# Antibody substitutions on a helical face of Deinococcus Cas2

The binder covers a largely helical surface of the CRISPR-associated endoribonuclease Cas2 from Deinococcus, where arginines mix with acidic and hydrophobic side chains. It is an antibody Fv, comprising heavy-chain (HC) and light-chain (LC) variable domains.

Target sequence: MTGRREVVVAFDTPSDRRRRRFTRLVSRYGVRVQRSVFLLSGSAAELRGVWAELERVVDPAVDLLLMTAVVPGAWWQAGAVRALDVPLVAAF

Starting Fv: VH: QVQLVQSGAEVKKPGASVKVSCKASGYTFTDYIINWVRQATGQGLEWMGWMKLNTGSTGYAQKFQGRVTMTRNTSISTAYMELSSLRSEDTAVYYCAREPYDDDDSDDDGMDVWGQGTTVTVSS VL: QSVLTQPPSVSAAPGQKVTISCSGSSSNIGRHEVYWYQQLPGTAPKLLIYSDSNRPSGIPDRFSGSKSGTSATLGITGLQTGDEADYYCGTPELSSGYSFVFGGGTKLTVL

The two are predicted to dock like this:
Amino acid sequence: MTGRREVVVAFDTPSDRRRRRFTRLVSRYGVRVQRSVFLLSGSAAELRGVWAELERVVDPAVDLLLMTAVVPGAWWQAGAVRALDVPLVAAF
Amino acid sequence: QVQLVQSGAEVKKPGASVKVSCKASGYTFTDYIINWVRQATGQGLEWMGWMKLNTGSTGYAQKFQGRVTMTRNTSISTAYMELSSLRSEDTAVYYCAREPYDDDDSDDDGMDVWGQGTTVTVSS
Amino acid sequence: QSVLTQPPSVSAAPGQKVTISCSGSSSNIGRHEVYWYQQLPGTAPKLLIYSDSNRPSGIPDRFSGSKSGTSATLGITGLQTGDEADYYCGTPELSSGYSFVFGGGTKLTVL
């Protein structure tokens, strides 16, 4: 399979509406790894589209938004660790 | 009352531009995104773009990129859509529609309030 | 061409039930929320359903929405002559940056 990328998306917002919109979008392309931190997978085109929607939602005066590429297998995680597992709580 | 009131009908020649206004009342203008949607006679709805009213940032449908410009004047709660290089295929009713963005009230979503529409006729 | 496919028309008698389908792809309906709009003759569209199945305040519960895979369905029960309108599905489409796409529309006739 060609062109698949992995990225991490993290956000911090005081708005419940914008937080719900960020979460709904990124959950369609990936999994939660921490509160407001998601690991996404998609083609370069899909991830550009995700960024365009995140940017449409963001209020740059008060929100924080990060998307960054990750190297598969070069990532460390600790805590309640099963790789890419999320808590059993329905938090969405 | 929450409403969007648009400017009146326009008749234009090919090659001209049109600017449609959309005045909001009854709510906080800058808490919303404005979408523009058009509909040719007997045809379906066609999305043109969005504007975040607090920042003025925009996104345009690829089909209209380079021909459409969306602006606003927050002091009078009014959004504008300008379409240039008009051709007969641009004859349509043009709608503005608000979309919740920074409203703190609820889980509501979608284009929940629409303007009455502005008919633009392009003929030679 | 519409990215989302709807039947051009449907009809049913007053009091009956009708469903209107909306077929898309994994890049739109398969990944994103579906919205339904009613357009009565000579009027602006009106939001009927948001986020797949939710009704705005003022929309009666005889209107319902659902989604499965890359398809969505609007259900209307207890048909009334006032329901005669065009119905459009819509959803975000992210394949070339952010956009919003509508279905081609379905004309409902109440006979």
């Amino acid at each position: 399979m060609t062109g698949r990328r992995e990225v991490v998306v993290a956000f911090d917002t005081p708005s419940d509406r914008r937080r719900r919109r960020f979460t709904r979008l990124v959950s369609r392309y990936g999994v939660r790894v921490q509160r407001s931190v998601f690991l996404l997978s998609g083609s370069a085109a899909e991830l550009r589209g995700v960024w365009a929607e995140l940017e449409r939602v963001v209020d740059p005066a008060v929100d924080l938004l990060l998307m960054t590429a990750v190297v598969p297998g070069a990532w460390w995680q600790a805590g309640a660790v099963r790789a890419l597992d999320v808590p059993l709580v329905a938090a969405f | 009352q929450v409403q969007l009131v648009q400017s009146g009908a326009e008749v234009k020649k090919p090659g001209a531009s049109v600017k449609v206004s959309c005045k909001a009342s009854g709510y906080t203008f800058t808490d919303y995104i404005i979408n523009w949607v058009r509909q040719a006679t007997g045809q379906g709805l066609e999305w043109m773009g969005w504007m975040k009213l607090n920042t003025g940032s925009t996104g345009y449908a690829q089909k209209f990129q380079g021909r459409v410009t969306m602006t606003r004047n927050t002091s009078i709660s009014t959004a504008y859509m300008e379409l240039s290089s008009l051709r007969s295929e641009d004859t349509a009713v043009y709608y503005c529609a608000r979309e919740p963005y920074d409203d703190d009230d609820s889980d509501d979503d979608g284009m929940d309030v629409w303007g009455q529409g502005t008919t633009v006729t392009v003929s030679s | 061409q519409s990215v989302l496919t709807q039947p051009p028309s449907v009809s049913a008698a007053p009091g009956q039930k009708v469903t209107i389908s909306c077929s898309g792809s994994s890049s739109n309906i398969g990944r994103h929320e579906v919205y339904w709009y009613q357009q009565l003759p000579g009027t602006a569209p009106k939001l009927l359903i948001y986020s797949d199945s939710n009704r705005p305040s003022g929309i009666p519960d005889r209107f319902s929405g659902s989604k499965s895979g890359t398809s969505a369905t609007l259900g209307i029960t207890g048909l009334q002559t006032g329901d005669e309108a065009d119905y459009y599905c819509g959803t975000p489409e992210l394949s070339s940056g952010y956009s919003f796409v509508f279905g081609g529309g379905t004309k409902l006739t109440v006979l």

Every structure and binding verdict here comes from a computed prediction, not a measurement. Numbering runs sequentially along each chain rather than following an antibody scheme. Binder residues carry HC or LC, and unprefixed residues belong to Cas2. Each step modifies the parent sequence, the best design so far.

## Step 1

LC p.Arg31Met and LC p.Tyr98Trp enter together. The arginine contacts Arg28 and Tyr29 and salt-bridges Glu46; the tyrosine lies against Glu53 and Arg56. With both substitutions, this binder is predicted to grip the target far worse. No reliable pose emerges. Losing the salt bridge may matter, but neither substitution is isolated.

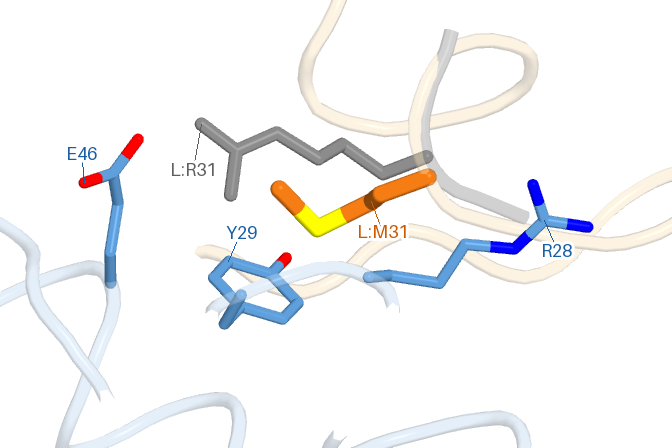
LC p.Arg31Met overlaid on the parent pose, with the old side chain gray, the new one orange, and target Arg28, Tyr29 and Glu46 blue. Dashes in these pictures mark polar contacts in a single prediction; the description keeps to bonds found in a majority of the models.

## Step 2

HC p.Asp108Pro replaces a CDR-H3 aspartate whose backbone hydrogen-bonds to Arg17. With proline, predicted binding improves, and the variant becomes the parent sequence. Proline only grazes Arg17, while the HC Asp107 backbone bonds to it and HC Tyr101 settles against Val58 and Asp59. Proline's restricted backbone may favor a useful loop shape.

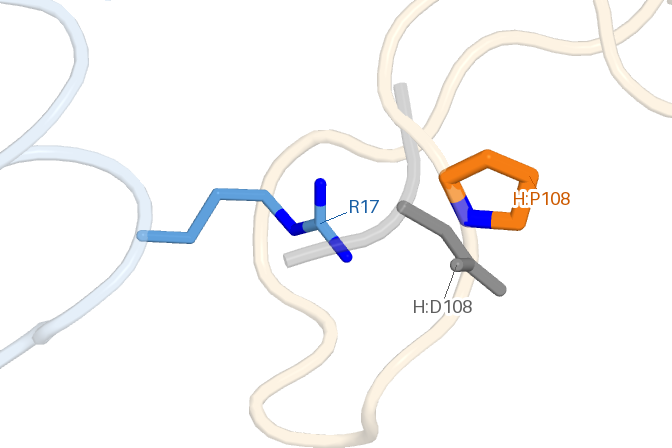
HC p.Asp108Pro beside Arg17.

## Step 3

HC p.Asp102Gly removes a salt bridge to Arg18, and LC p.Pro92Leu changes a CDR-L3 residue lacking consistent target contact. Computed against the parent sequence, the outcome is positive for binding, and both carry forward. The glycine backbone hydrogen-bonds to Arg17, the leucine rests against Glu53, and HC Asp109 gains a salt bridge to Arg21. Backbone freedom, added packing or both could be responsible.

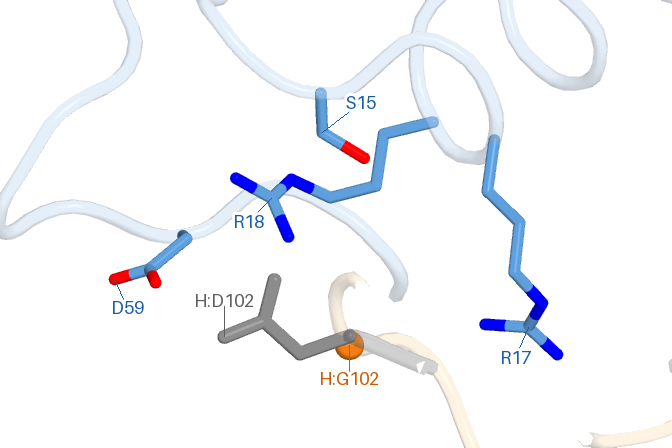
HC p.Asp102Gly with Ser15, Arg17, Arg18 and Asp59.

## Step 4

This entry covers HC p.Trp50Tyr, in CDR-H2, where tryptophan lies against Arg56. Predicted verdict: equivalent binder, so the parent sequence stays. Tyrosine keeps the Arg56 contact, suggesting that a smaller aromatic ring suffices.

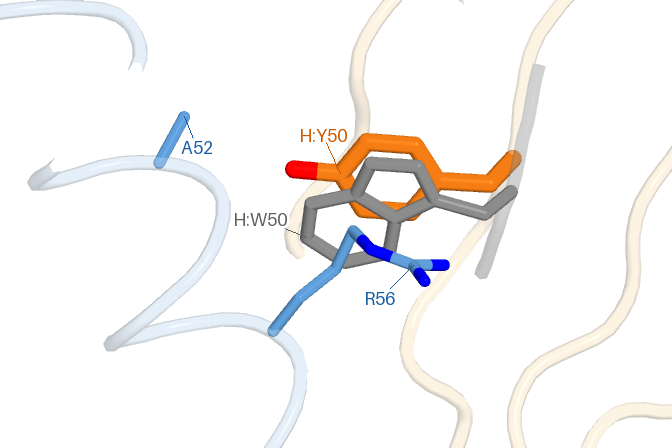
HC p.Trp50Tyr with Ala52 and Arg56.

## Step 5

HC p.Lys52Arg alters a CDR-H2 lysine that leans on Arg56 and hydrogen-bonds to the backbones of Glu55, Arg56 and Val58. The modelled complex is less tight than the parent's. Arginine keeps the Arg56 and Val58 bonds but loses the Glu55 bond and Arg56 packing. Lysine's compact ammonium group probably fits these carbonyls better than a flat guanidinium does.

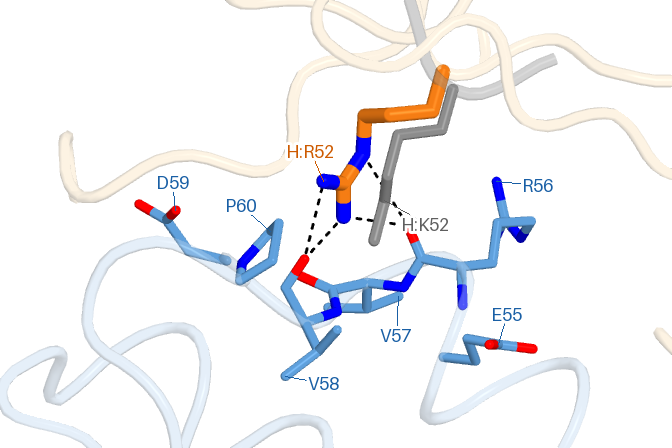
HC p.Lys52Arg beside the target segment from Glu55 to Pro60.

## Step 6

HC p.Ile33Ser changes a CDR-H1 residue touching Arg56; LC p.Arg31Leu changes the CDR-L1 partner of Tyr29 and Glu46. With this pair, the binder is expected to grip far worse. Serine holds no lasting contact, and HC Trp50 also leaves Arg56. Leucine touches Glu46 without pairing with its charge, and its backbone bonds to Arg28. Both the lost packing and the lost salt bridge are plausible causes.

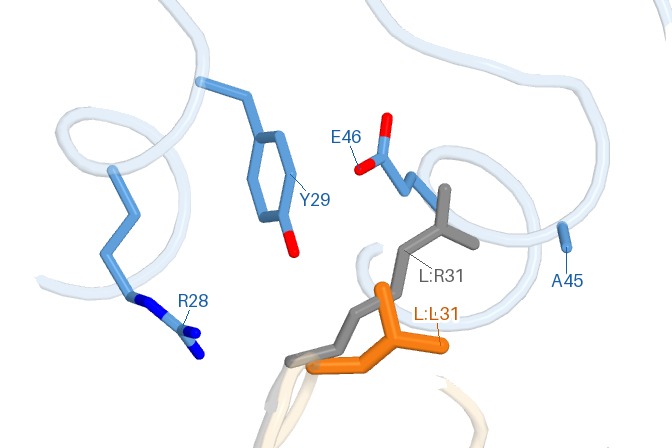
LC p.Arg31Leu near Arg28, Tyr29, Ala45 and Glu46, with the parent overlaid on the variant's pose.

## Step 7

HC p.Asp103Tyr and HC p.Asp105Phe replace CDR-H3 aspartates that respectively hydrogen-bond to Ser15 and salt-bridge Arg20. With these substitutions, predicted binding weakens sharply. Tyrosine hydrogen-bonds to Asp59, phenylalanine merely brushes Arg17, and HC Asp109 loses its bridge to Arg21. Two bulky rings may distort this polar loop, though their separate effects are unknown.

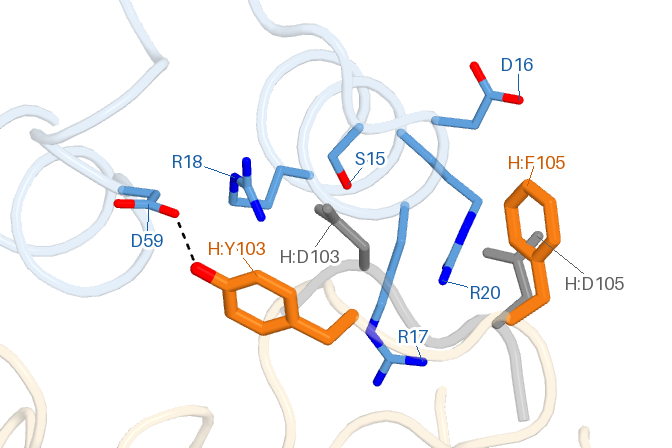
HC p.Asp103Tyr and HC p.Asp105Phe with Ser15, Arg17, Arg20 and Asp59.

## Step 8

HC p.Asn54Met accompanies HC p.Tyr101Trp. The asparagine scarcely reaches Pro60; the tyrosine covers Val57, Val58 and Asp59 and bonds to Arg18 through its backbone. Computed against the parent sequence, the outcome is flat for binding, and neither is kept. Methionine meets Pro60, while tryptophan covers the same patch plus Arg18, without the backbone bond. The extra bulk apparently brings no net benefit.

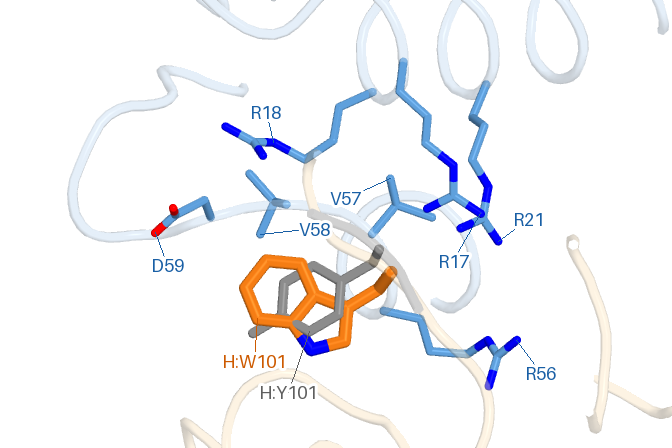
HC p.Tyr101Trp with Arg18, Val57, Val58 and Asp59.

## Step 9

This entry pairs HC p.Ser57Lys, at a CDR-H2 serine skimming Glu55, with HC p.Tyr101Trp, at the ring covering Val57 through Asp59. Predicted verdict: equivalent binder, and the parent sequence stands. Lysine salt-bridges Glu55 and tryptophan preserves the packing. The new ion pair may only repay the cost of shedding water.

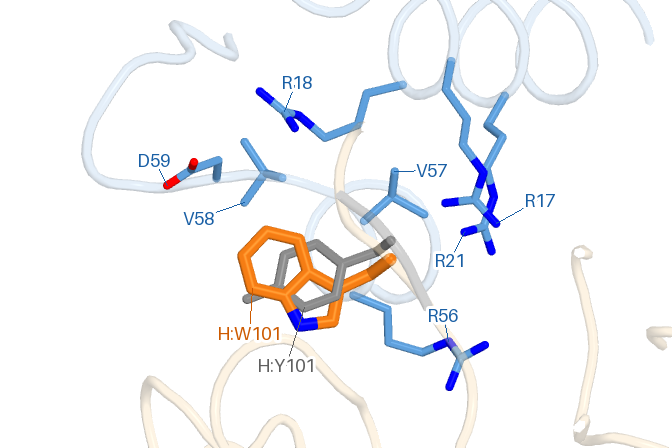
HC p.Tyr101Trp amid Arg18, Arg21 and Arg56 through Asp59.

## Step 10

HC p.Asp109Tyr replaces a CDR-H3 aspartate salt-bridged to Arg17, Arg21 and Arg24. The modelled complex is about as tight as the parent's, so aspartate stays. Tyrosine lies against Arg17 and Arg21, and the HC Asp104 and HC Asp107 backbones bond to Arg17. These contacts plausibly offset the lost charge pairing.

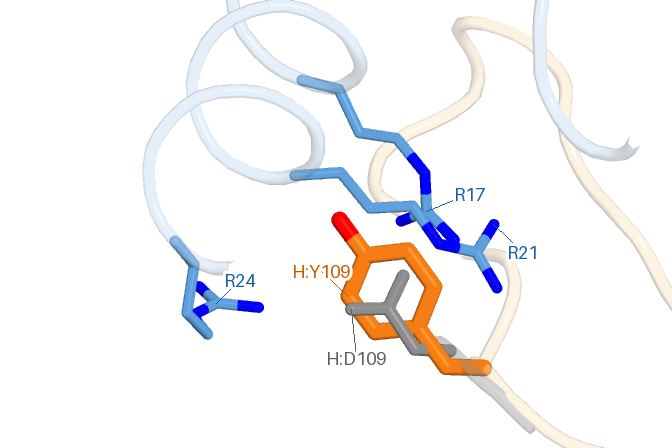
HC p.Asp109Tyr with Arg17, Arg21 and Arg24.

## Step 11

HC p.Asp104Tyr changes a CDR-H3 residue in marginal contact with Arg17. With it, this binder is predicted to grip the target worse. Tyrosine is equally peripheral, so its own contacts do not explain the result. HC Tyr101 loses packing against Val57 and Val58, and HC Asp105 its Arg20 bridge, suggesting an indirect effect on the loop.

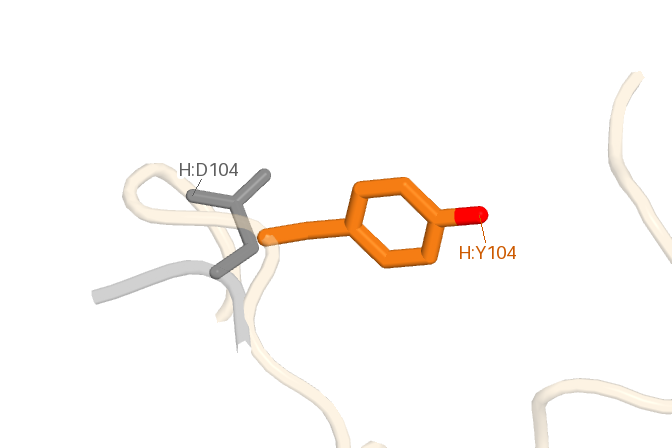
HC p.Asp104Tyr, with no target residue near enough to draw.

## Step 12

HC p.Ile33Gln and HC p.Trp50Gln replace hydrophobic side chains resting against Arg56. With both, computed binding weakens greatly. Neither glutamine keeps a stable target contact, and the Fv sits differently. Arg56 probably needs a nonpolar surface to lie against, which flexible amides supply poorly.

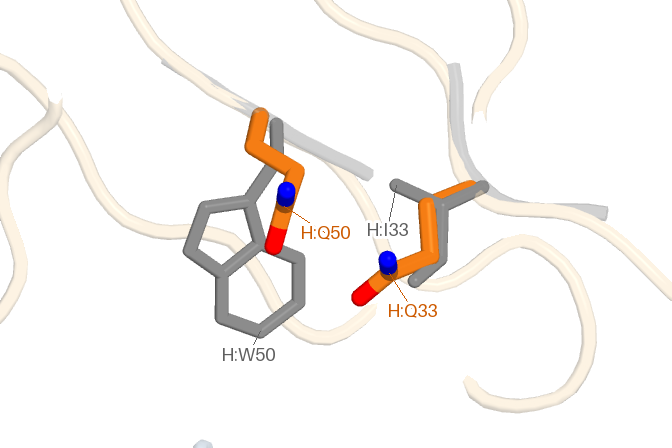
HC p.Ile33Gln and HC p.Trp50Gln, with the parent overlaid on the variant's pose and no target residue near enough to draw.

## Step 13

LC p.Leu94Val and LC p.Tyr98Asp alter CDR-L3. The leucine contacts Tyr29, Gly49 and Val50; the tyrosine covers Gly49, Ala52 and Glu53 and hydrogen-bonds to Glu53 and Arg56. Computed against the parent sequence, the outcome is strongly negative for binding. The variant cannot be placed with confidence. Shorter side chains may sacrifice packing, and aspartate could repel Glu53.

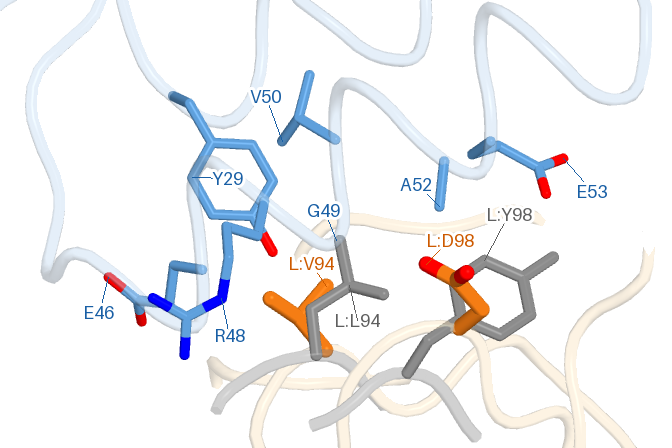
LC p.Leu94Val and LC p.Tyr98Asp overlaid on the parent pose, near Tyr29, Gly49, Val50, Ala52 and Glu53.

## Step 14

This entry combines HC p.Asp104Tyr, at the fringe of Arg17, with LC p.Leu92Asn, where leucine rests against Glu53. Predicted verdict: impaired binder. The tyrosine backbone bonds to Arg17, and asparagine trades packing for a hydrogen bond to Glu53. The HC substitution is unfavorable alone, so asparagine's effect remains unresolved.

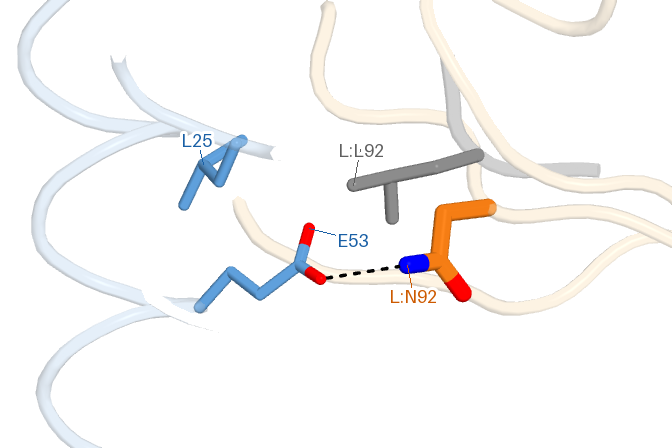
LC p.Leu92Asn with Leu25 and Glu53.

## Step 15

HC p.Asp103Lys and HC p.Asp109Tyr replace the aspartate touching Ser15 and the one bridging Arg17, Arg21 and Arg24. The modelled complex is tighter than the parent's, and both are kept. Lysine salt-bridges Asp59, and tyrosine again lies against Arg17 and Arg21. Because the tyrosine alone is neutral in step 10, the gain likely depends on lysine's new charge pairing, alone or in concert with it.

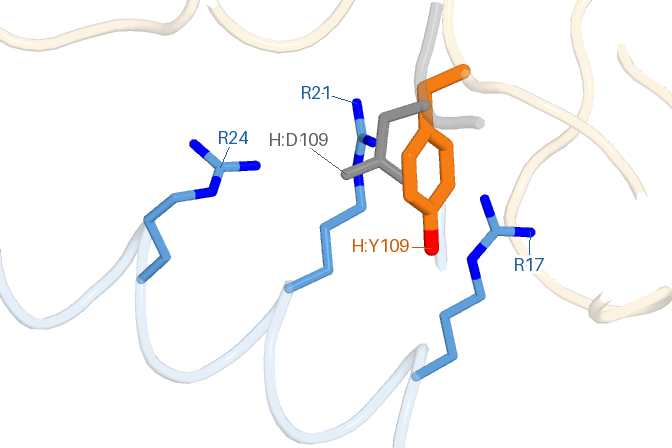
HC p.Asp109Tyr beside Arg17, Arg21 and Arg24.

## The resulting design

The step 15 variant is the best overall, predicted to bind far better than the starting Fv. It carries HC p.Asp102Gly, HC p.Asp103Lys, HC p.Asp108Pro, HC p.Asp109Tyr and LC p.Pro92Leu.

Final Fv: VH: QVQLVQSGAEVKKPGASVKVSCKASGYTFTDYIINWVRQATGQGLEWMGWMKLNTGSTGYAQKFQGRVTMTRNTSISTAYMELSSLRSEDTAVYYCAREPYGKDDSDPYGMDVWGQGTTVTVSS VL: QSVLTQPPSVSAAPGQKVTISCSGSSSNIGRHEVYWYQQLPGTAPKLLIYSDSNRPSGIPDRFSGSKSGTSATLGITGLQTGDEADYYCGTLELSSGYSFVFGGGTKLTVL

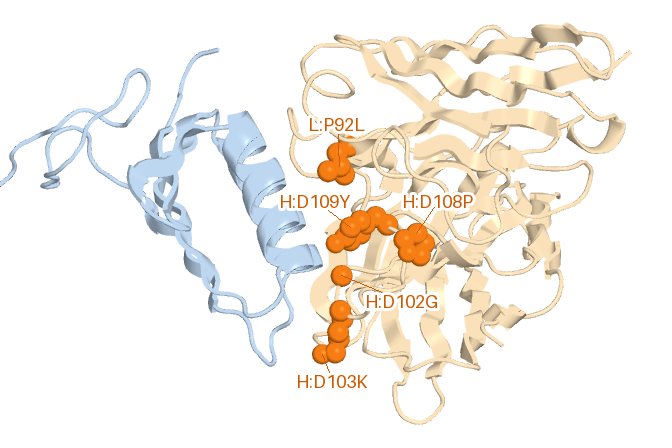
The final complex, with Cas2 pale blue, the Fv pale orange and side chains differing from the start as orange spheres.

## What this surface asks of a binder

The predictions favor nonpolar support for Arg56, from HC Ile33 and an aromatic at HC 50, with HC Lys52 bonding to the adjoining backbone. An aromatic at HC 101 covers Val57 through Asp59. They also favor retaining LC Arg31 opposite Glu46, and LC Leu94 and LC Tyr98 against the helix bearing Gly49 and Glu53, although that evidence comes from paired substitutions.

Despite the target's many arginines, the favored CDR-H3 is less acidic than the starting loop. It has proline at HC 108, glycine at HC 102 (tested only with LC Leu92), and lysine at HC 103 facing Asp59. HC 109 accepts aspartate or tyrosine.

The predictions disfavor arginine at HC 52, tyrosine at HC 104, paired aromatics at HC 103 and HC 105, and combinations that strip the packing around Arg56 or shorten the CDR-L3 contacts.